# Fitting a minibinder to a diphthamide synthase domain protein

The target is a diphthamide synthase domain-containing protein from Gammaproteobacteria, possibly a single domain of it. Its site spans several strands, the neighboring loops and part of a helix.

Target sequence: MVQRPLFGRDTEALAREMVDGLRAMLCCVDTQQFDAQFSGASFDAALVDVLPATCDPCAEKGEFHTLVHAGPMFDGPVPITRGEGVLREARFVYTELELAGH

Starting minibinder, 92 residues: RRRRRLYYAFMQSFRGIPPAVSPRLYDELLRSAVRGAEKGRISLWAIYAALAALRAQGIRVSSSLERALRRLRDRNPDVDIEEERRRFLLEQ

This is the structural model for those sequences.
């Protein structure tokens, strides 16, 4: 296996390692870099499978922001409610996220 | 045992917090992680780094979370949080 230095390699593999055993969501998307429809999506292996070639799977250029809500670091899953998408500055689509139970 | 990706994913959630994410949700996420740290599931540094990120963004934490953080600190008096932060940021 011939690879460049660890950073800057296959960020798809890094993204898959990061989501293994965690549950996360995209809560913000920069629509100049990534499709608005993905705001509010689960950040998981299935999402990584469908990312366009122009999108860094680890979002190193700020394509999206992730929020982890379940994983071994927590004392059980933190229940969340997904709200509406909100466009700001004609550029960023945020997904409203709340603690479940209103 | 080495959970570097776990800590990276956790910290990404607290840096650059979007305004559309409820303060109650971040408070509960951090409170749940404090309970995880009490059980050895995440480093104390990650907890304090997340707290510092919230404070740098002007996000107020609840009194119950402050009490939980105080208990965590009191139970771990020998831990040098600043040295752990330095090691993690330099990634030696």
């Amino acid at each position: 296996m011939v690879q460049r230095p660890l950073f800057g390699r296959d960020t798809e593999a890094l993204a898959r390692e990061m989501v293994d055993g965690l549950r996360a969501m995209l809560c913000c998307v920069d629509t100049q870099q990534f499709d608005a429809q993905f705001s509010g999506a689960s950040f998981d292996a299935a999402l990584v499978d469908v990312l366009p070639a122009t999108c860094d799977p680890c979002a190193e250029k700020g394509e999206f922001h992730t929020l982890v809500h379940a994983g071994p670091m927590f004392d059980g899953p933190v229940p969340i409610t997904r709200g509406e998408g909100v466009l700001r500055e004609a550029r960023f689509v945020y997904t409203e996220l709340e603690l479940a139970g209103h | 045992r080495r959970r570097r990706r776990l800590y990276y994913a956790f910290m990404q959630s607290f840096r650059g917090i979007p305004p559309a994410v409820s303060p109650r949700l971040y408070d509960e996420l951090l409170r749940s992680a404090v309970r995880g740290a009490e059980k050895g599931r995440i480093s104390l540094w990650a907890i304090y780094a997340a707290l510092a990120a919230l404070r740098a963004q002007g996000i107020r934490v609840s009194s119950s979370l402050e009490r939980a953080l105080r208990r965590l600190r009191d139970r771990n008096p020998d831990v040098d949080i600043e040295e752990e932060r330095r090691r993690f940021l330099l990634e030696q």

The binder meets the site with its first two helices and the loop connecting them. All structures and binding outcomes here are computer predictions, not measurements. Each variant is compared with the baseline, the best design so far. Mutations are always in the binder, and target residues are identified as such.

## The connecting loop and its flanking helices

Q: What does P18Q/S22V do in the loop?

A: Predicted binding is about the same, so the baseline stays. Gln18 keeps proline's contacts with target Cys27 and His65 but loses target Cys28 and Tyr94. Val22 gives up serine's hydrogen bond to target Glu98 while retaining the backbone bond to target Leu97, suggesting that the hydroxyl is dispensable.

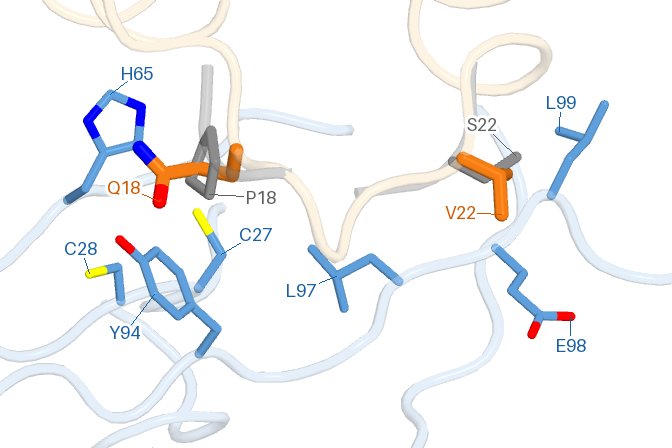
P18Q/S22V near target Cys27, His65, Tyr94 and Glu98, with old side chains gray, new ones orange and target residues blue. Dashes in these pictures mark polar contacts in a single prediction; only those that persist from model to model count as bonds in the text.

Q: How does R5Q/A20V fare?

A: It ranks about level and is set aside. In helix 1, Gln5 touches target Leu14 instead of target Glu17 and Met18. Val20 still lies against target Tyr94 and Glu96, but lacks alanine's backbone hydrogen bond to target Leu97.

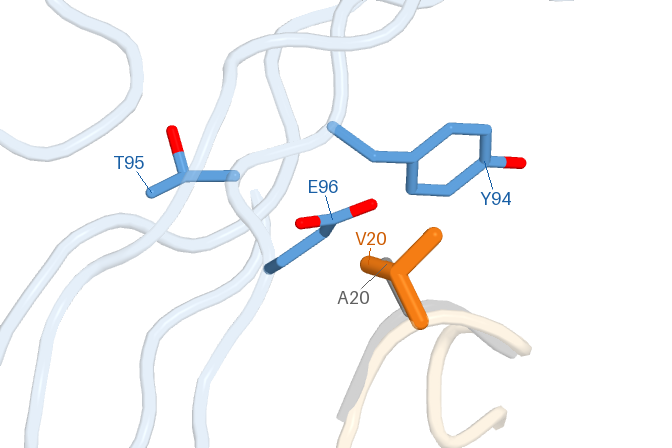
A20V beside target Tyr94, Thr95 and Glu96.

Q: What about R5Y/A20I/A33K/K39N?

A: It ranks far lower. Tyr5 adds target Leu14 and Ile20 adds target Val86, but each loses a hydrogen bond to the target backbone. Lys33 only grazes target Phe74, where alanine sat snugly, and Asn39 replaces a salt bridge to target Asp75 with a hydrogen bond. A long, charged side chain may suit that nonpolar patch poorly, though its effect is not isolated.

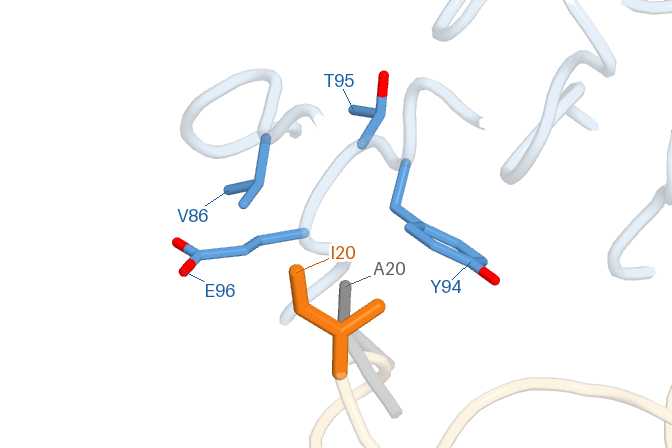
A20I with target Val86, Tyr94 and Glu96.

Q: What follows from P19M/S22R/L25K/R35Y?

A: The calculation strongly disfavors it and finds no reliable placement for the binder. In the baseline, Pro19 rests on target Tyr94, Ser22 bonds to target Leu97 and Glu98, and Arg35 pairs with target Asp75. Leu25 nestles among target Ile80, Leu97 and Leu99, so burying a lysine there is one plausible cost.

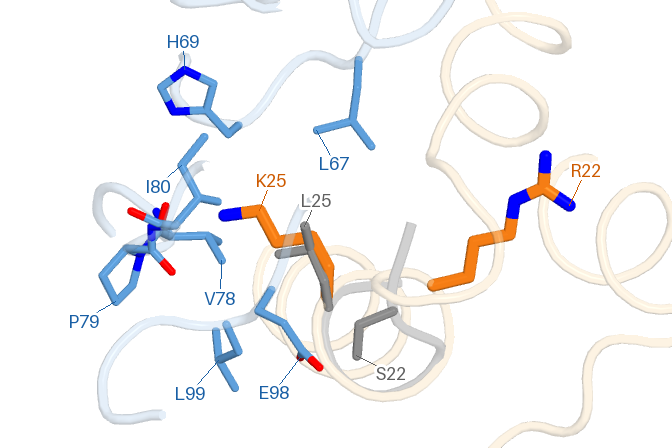
L25K and S22R laid onto the baseline pose, near target Ile80, Glu98 and Leu99.

Q: Where does P18N/A33F/K39A/I42Q land?

A: It ranks lower. Asn18 gains a hydrogen bond to the backbone of target Cys27 but leaves target Cys28 and His65. Phe33 meets target Met73 instead of target Phe74, Ala39 loses the salt bridge, and Gln42 stays against target Met73. Crowding at position 33 or the missing charge could contribute.

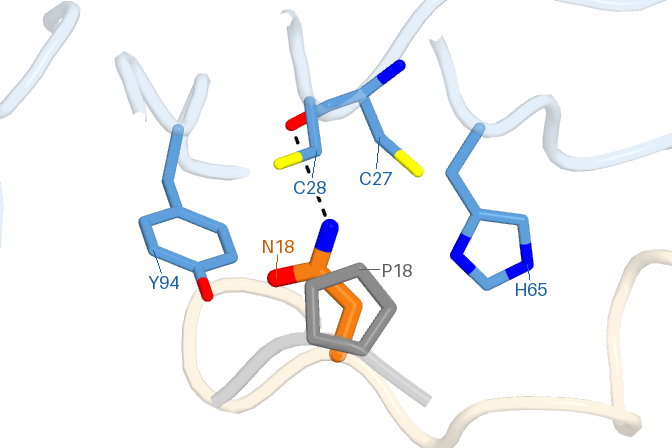
P18N among target Cys27, Cys28, His65 and Tyr94.

## Helix 1 and the target's strands

Q: What is the effect of Y8M/S13W/G16L/L29I?

A: Predicted binding is weaker. Met8 loses tyrosine's contact with target Met18, while Leu16 settles against target His65. Trp13 bonds to the backbone of target Thr66, where serine bonded to target Val68, and Ile29 loses target His69. The original shapes at 13 and 29 may fit this strand better.

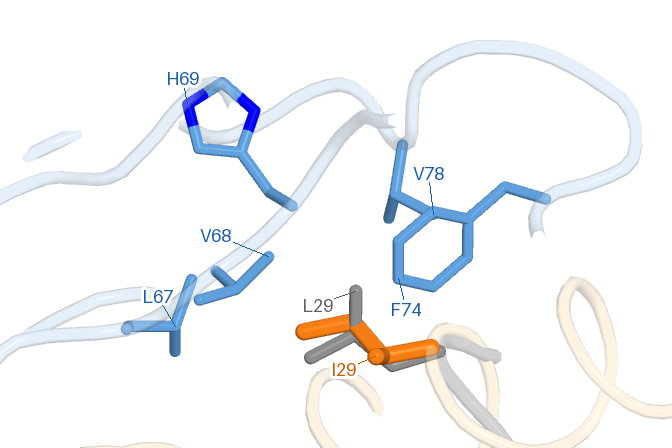
L29I beside target Leu67, His69, Phe74 and Val78.

Q: How does Y7I/Y8R/Q12E/A20L compare?

A: It ranks higher and becomes the baseline. Ile7 finds target Met73, where tyrosine had no stable partner. Arg8 leaves target Met18, and Glu12 remains marginal near target His65. Leu20 reaches target Val86 while preserving the backbone bond to target Leu97, which the earlier Val20 and Ile20 variants lost. Added nonpolar contact may help, but no single mutation can take the credit.

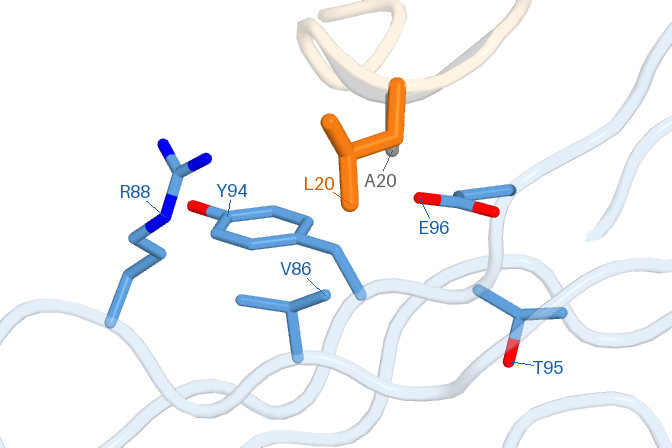
A20L with target Val86, Arg88, Tyr94 and Glu96.

Q: What happens on adding G16N/P18S?

A: The predicted effect is positive, and both mutations are carried forward. Asn16 lies against target His65, which glycine only brushed. Ser18 keeps target Tyr94 but gives up proline's contacts with target Cys27, Cys28 and His65. Replacing glycine and proline changes the shapes a backbone can adopt, so the loop may sit more comfortably.

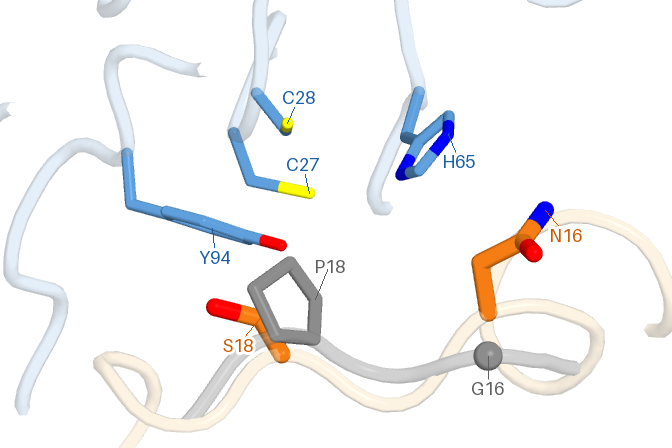
G16N/P18S near target Cys27, Cys28, His65 and Tyr94.

## Helix 2 and its neighbors

Q: What does R24Q/R35K change?

A: The ranking hardly moves, and the baseline stays. Gln24 touches target His102 as arginine did. Lys35 remains against target Asp75 without the salt bridge, which suggests that this particular charge pair is not essential.

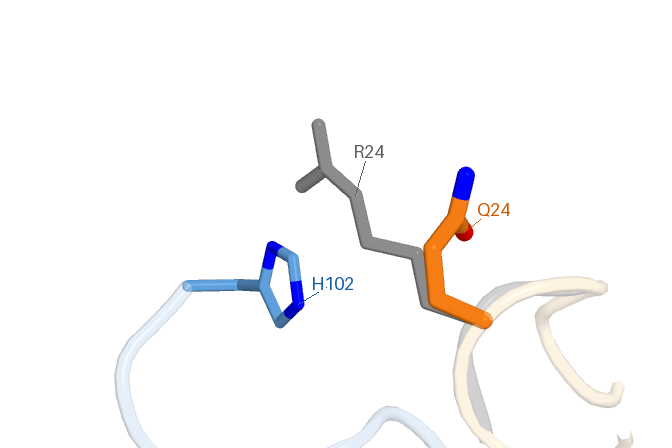
R24Q beside target His102.

Q: How does the site respond to R5Y/F10W/S13K/L29F?

A: This variant is expected to be a weaker binder. Tyr5 adds target Leu14 and Met18, and both Trp10 and Phe29 add target Val68. Lys13 bonds to target Thr66 but loses serine's bond to the backbone of target Val68 and its contact with target Leu67. Larger side chains touch more of the target here, perhaps at the expense of a close fit.

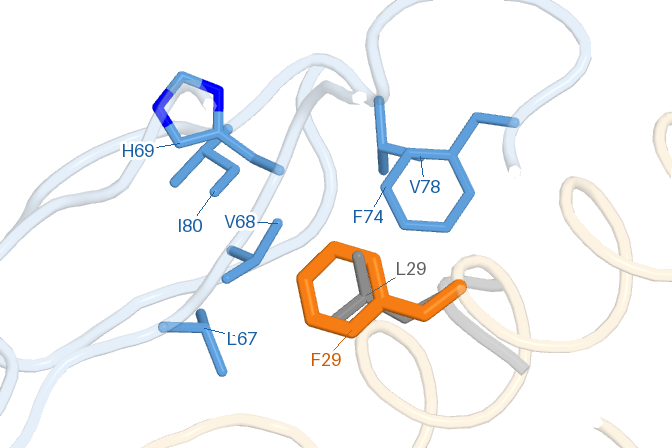
L29F among target Leu67, Val68, His69, Phe74 and Val78.

Q: And R24S/E28A?

A: The predicted effect is neutral, so neither mutation is kept. Ser24 leaves target His102 and only skims target Leu99. Ala28 retains target Leu99 but loses target Val78. The contacts made by the two longer side chains appear to matter little.

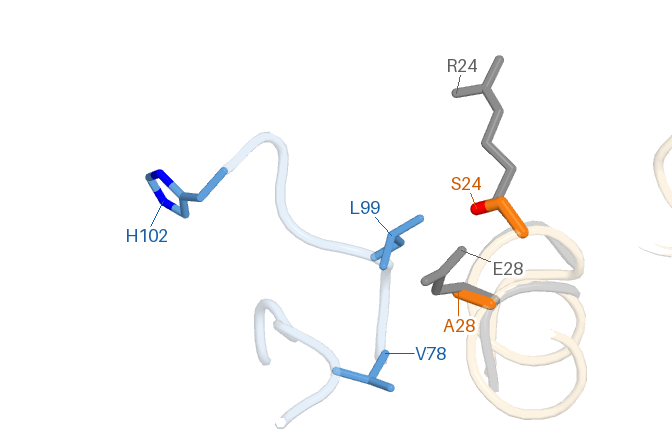
R24S/E28A with target Val78, Leu99 and His102.

Q: What comes of P19N/L20V/L25M/R35Y?

A: It is disfavored by the calculation. Asn19 loses proline's seat on target Tyr94, and Val20 loses target Val86 and Glu96, although its backbone bond survives this time. Met25 trades target Leu97 for target Val78, while Tyr35 touches target Asp75 without a salt bridge. Since Val20 and the loss of that bridge were tolerated earlier, positions 19 and 25 are the likelier causes.

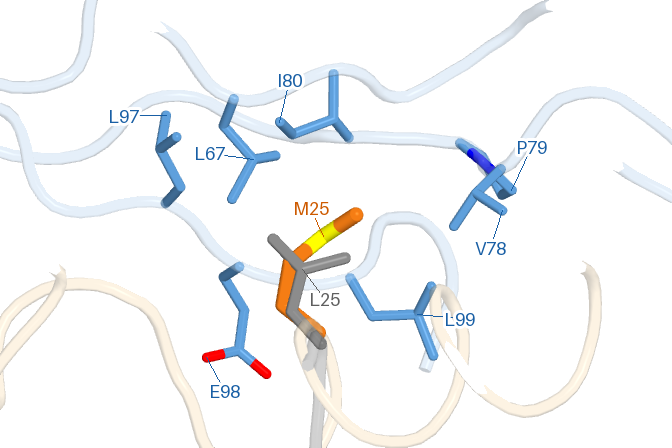
L25M among target Val78, Ile80, Leu97 and Leu99.

## The loop beside target Tyr94

Q: What does L20A/P23A do?

A: Predicted binding is essentially unchanged, and the baseline holds. Ala20 loses target Val86 but keeps target Tyr94, Glu96 and the backbone bond to target Leu97. Position 23 has no lasting contact either way. This cautions against crediting Leu20 alone for the earlier gain.

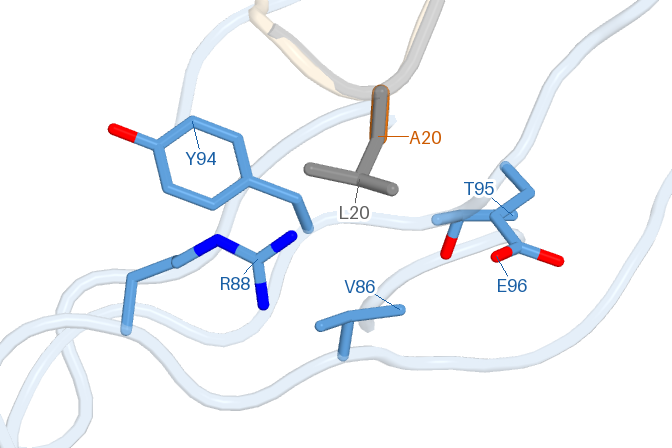
L20A near target Val86, Tyr94 and Glu96.

Q: How does I7A/P19E rank?

A: It ranks lower. Ile7 has no consistent target contact in this baseline, and neither does Ala7 in the variant. Glu19 forms a salt bridge with target Arg88 but leaves target Tyr94, and nearby Asn16 and Val21 lose contacts too. An exposed charge pair may be a poor exchange for a proline that stiffens the loop and lies against an aromatic ring.

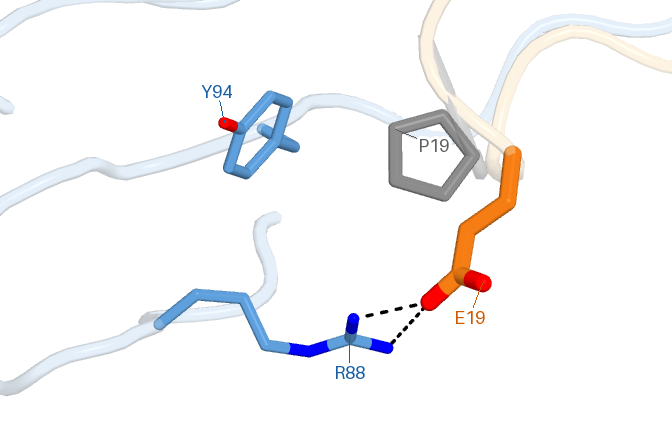
P19E with target Arg88 and Tyr94.

## Helix 3, behind the interface

Q: What is the result of L51V/A52G?

A: It ranks about the same and is not adopted. Neither position makes a stable target contact before or after, which probably explains the tolerance, although Val21 loses touch with target Leu67.

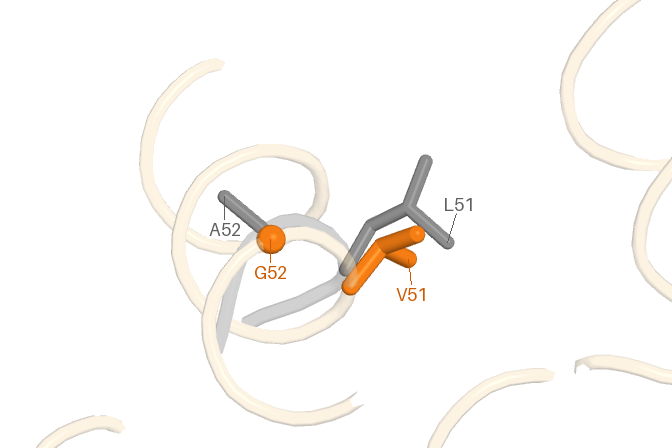
L51V/A52G in the binder.

## From the connecting loop to target Phe74

Q: How does V21Y/G36V turn out?

A: The predicted effect is negative. Tyr21 leaves target Leu67, reaches target Tyr94 and bonds to the backbone of target Cys27, while Pro19 loses its contact with target Tyr94. Val36 presses against target Met73, Phe74 and Asp75, a stretch that glycine scarcely reached. Either enlargement could push neighboring residues out of place.

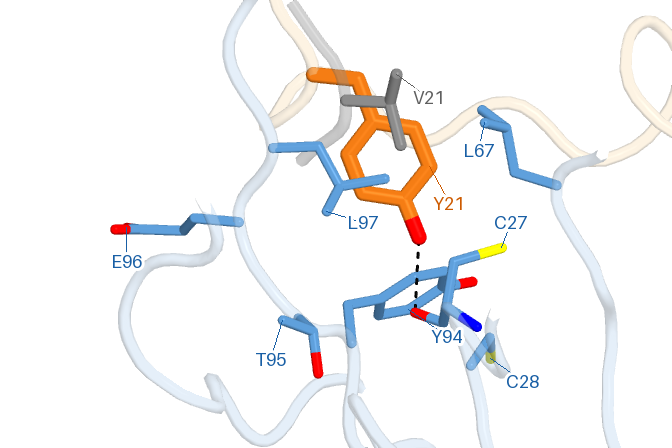
V21Y among target Cys27, Leu67, Tyr94 and Leu97.

Q: What about F10L/L25K/A33E/R41G?

A: Predicted binding is far weaker, with no dependable arrangement of the complex. In the baseline, Phe10 covers target Met73 and Phe74, Ala33 meets target Phe74, and Arg41 touches target Pro72. The mutations shrink that cover and put charges at positions 25 and 33, which face nonpolar surfaces. Both variants containing L25K lack a settled pose, which implicates it without isolating it.

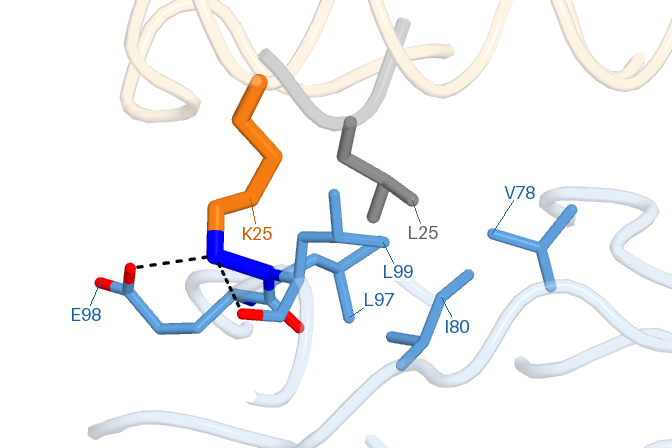
L25K near target Val78, Ile80, Leu97 and Leu99.

Q: What does P19D/A33F bring?

A: It is expected to be a weaker binder. Like glutamate, Asp19 exchanges target Tyr94 for a salt bridge with target Arg88. Phe33 again moves from target Phe74 to target Met73, while Phe10 loses target Met73 and Arg41 loses target Pro72. The new ring may crowd this patch, though losing proline could also explain the result.

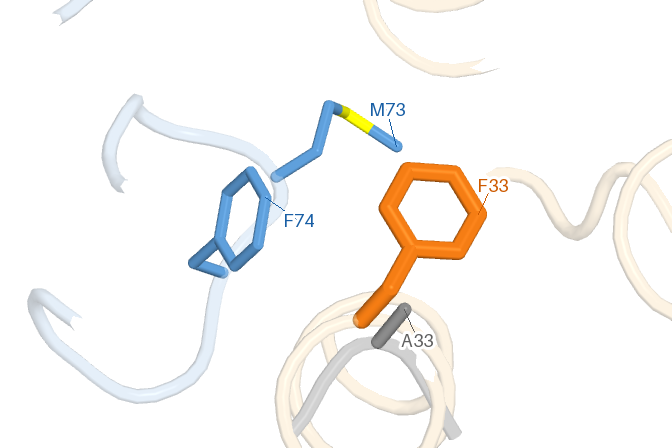
A33F beside target Met73 and Phe74.

## The whole interface

The best design combines Y7I/Y8R/Q12E/G16N/P18S/A20L. It ranks far higher than the start, and its interface is predicted with confidence. Its final model also shows salt bridges from Arg2 to target Asp20 and from Arg8 to target Glu60, although the latter was absent when Y8R first appeared.

Final sequence: RRRRRLIRAFMESFRNISPLVSPRLYDELLRSAVRGAEKGRISLWAIYAALAALRAQGIRVSSSLERALRRLRDRNPDVDIEEERRRFLLEQ

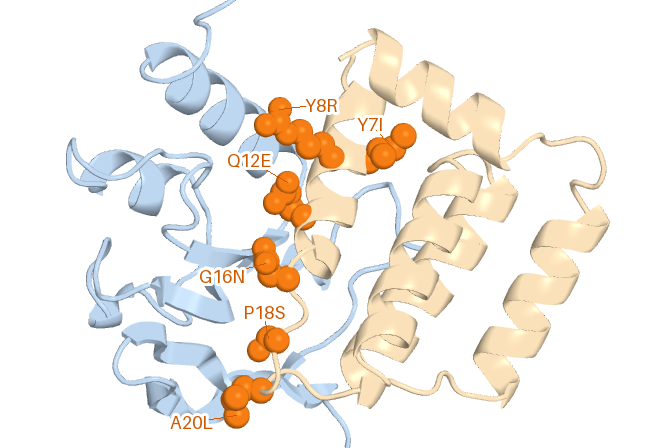
The final complex, with the target pale blue, the binder pale orange and side chains that differ from the start as orange spheres.

The predictions favor a closely fitted nonpolar center. Phe10 and a small Ala33 meet the target's Met73 and Phe74 patch, Leu29 lies among target Leu67, His69, Phe74 and Val78, and Leu25 sits against target Ile80, Leu97 and Leu99. Beside them, a compact Ser13 bonds to the backbone of target Val68. Because mutations come in groups, these individual preferences are inferences.

In the loop, the predictions favor Asn16 together with Ser18, proline at 19 against target Tyr94, and a modest nonpolar side chain at 21. Positions 20 and 22 pair with target Leu97 through their backbones and tolerate some side-chain variety, as do positions 24 and 28 in helix 2. Basic residues at 35 and 39 complement target Asp75, with either arginine or lysine acceptable at 35.

The calculation disfavors variants that put a charge at 25, bulk or charge at 33, or large side chains at 13 or 21, as well as those that replace Pro19 or Leu29, even when they make new contacts with the target.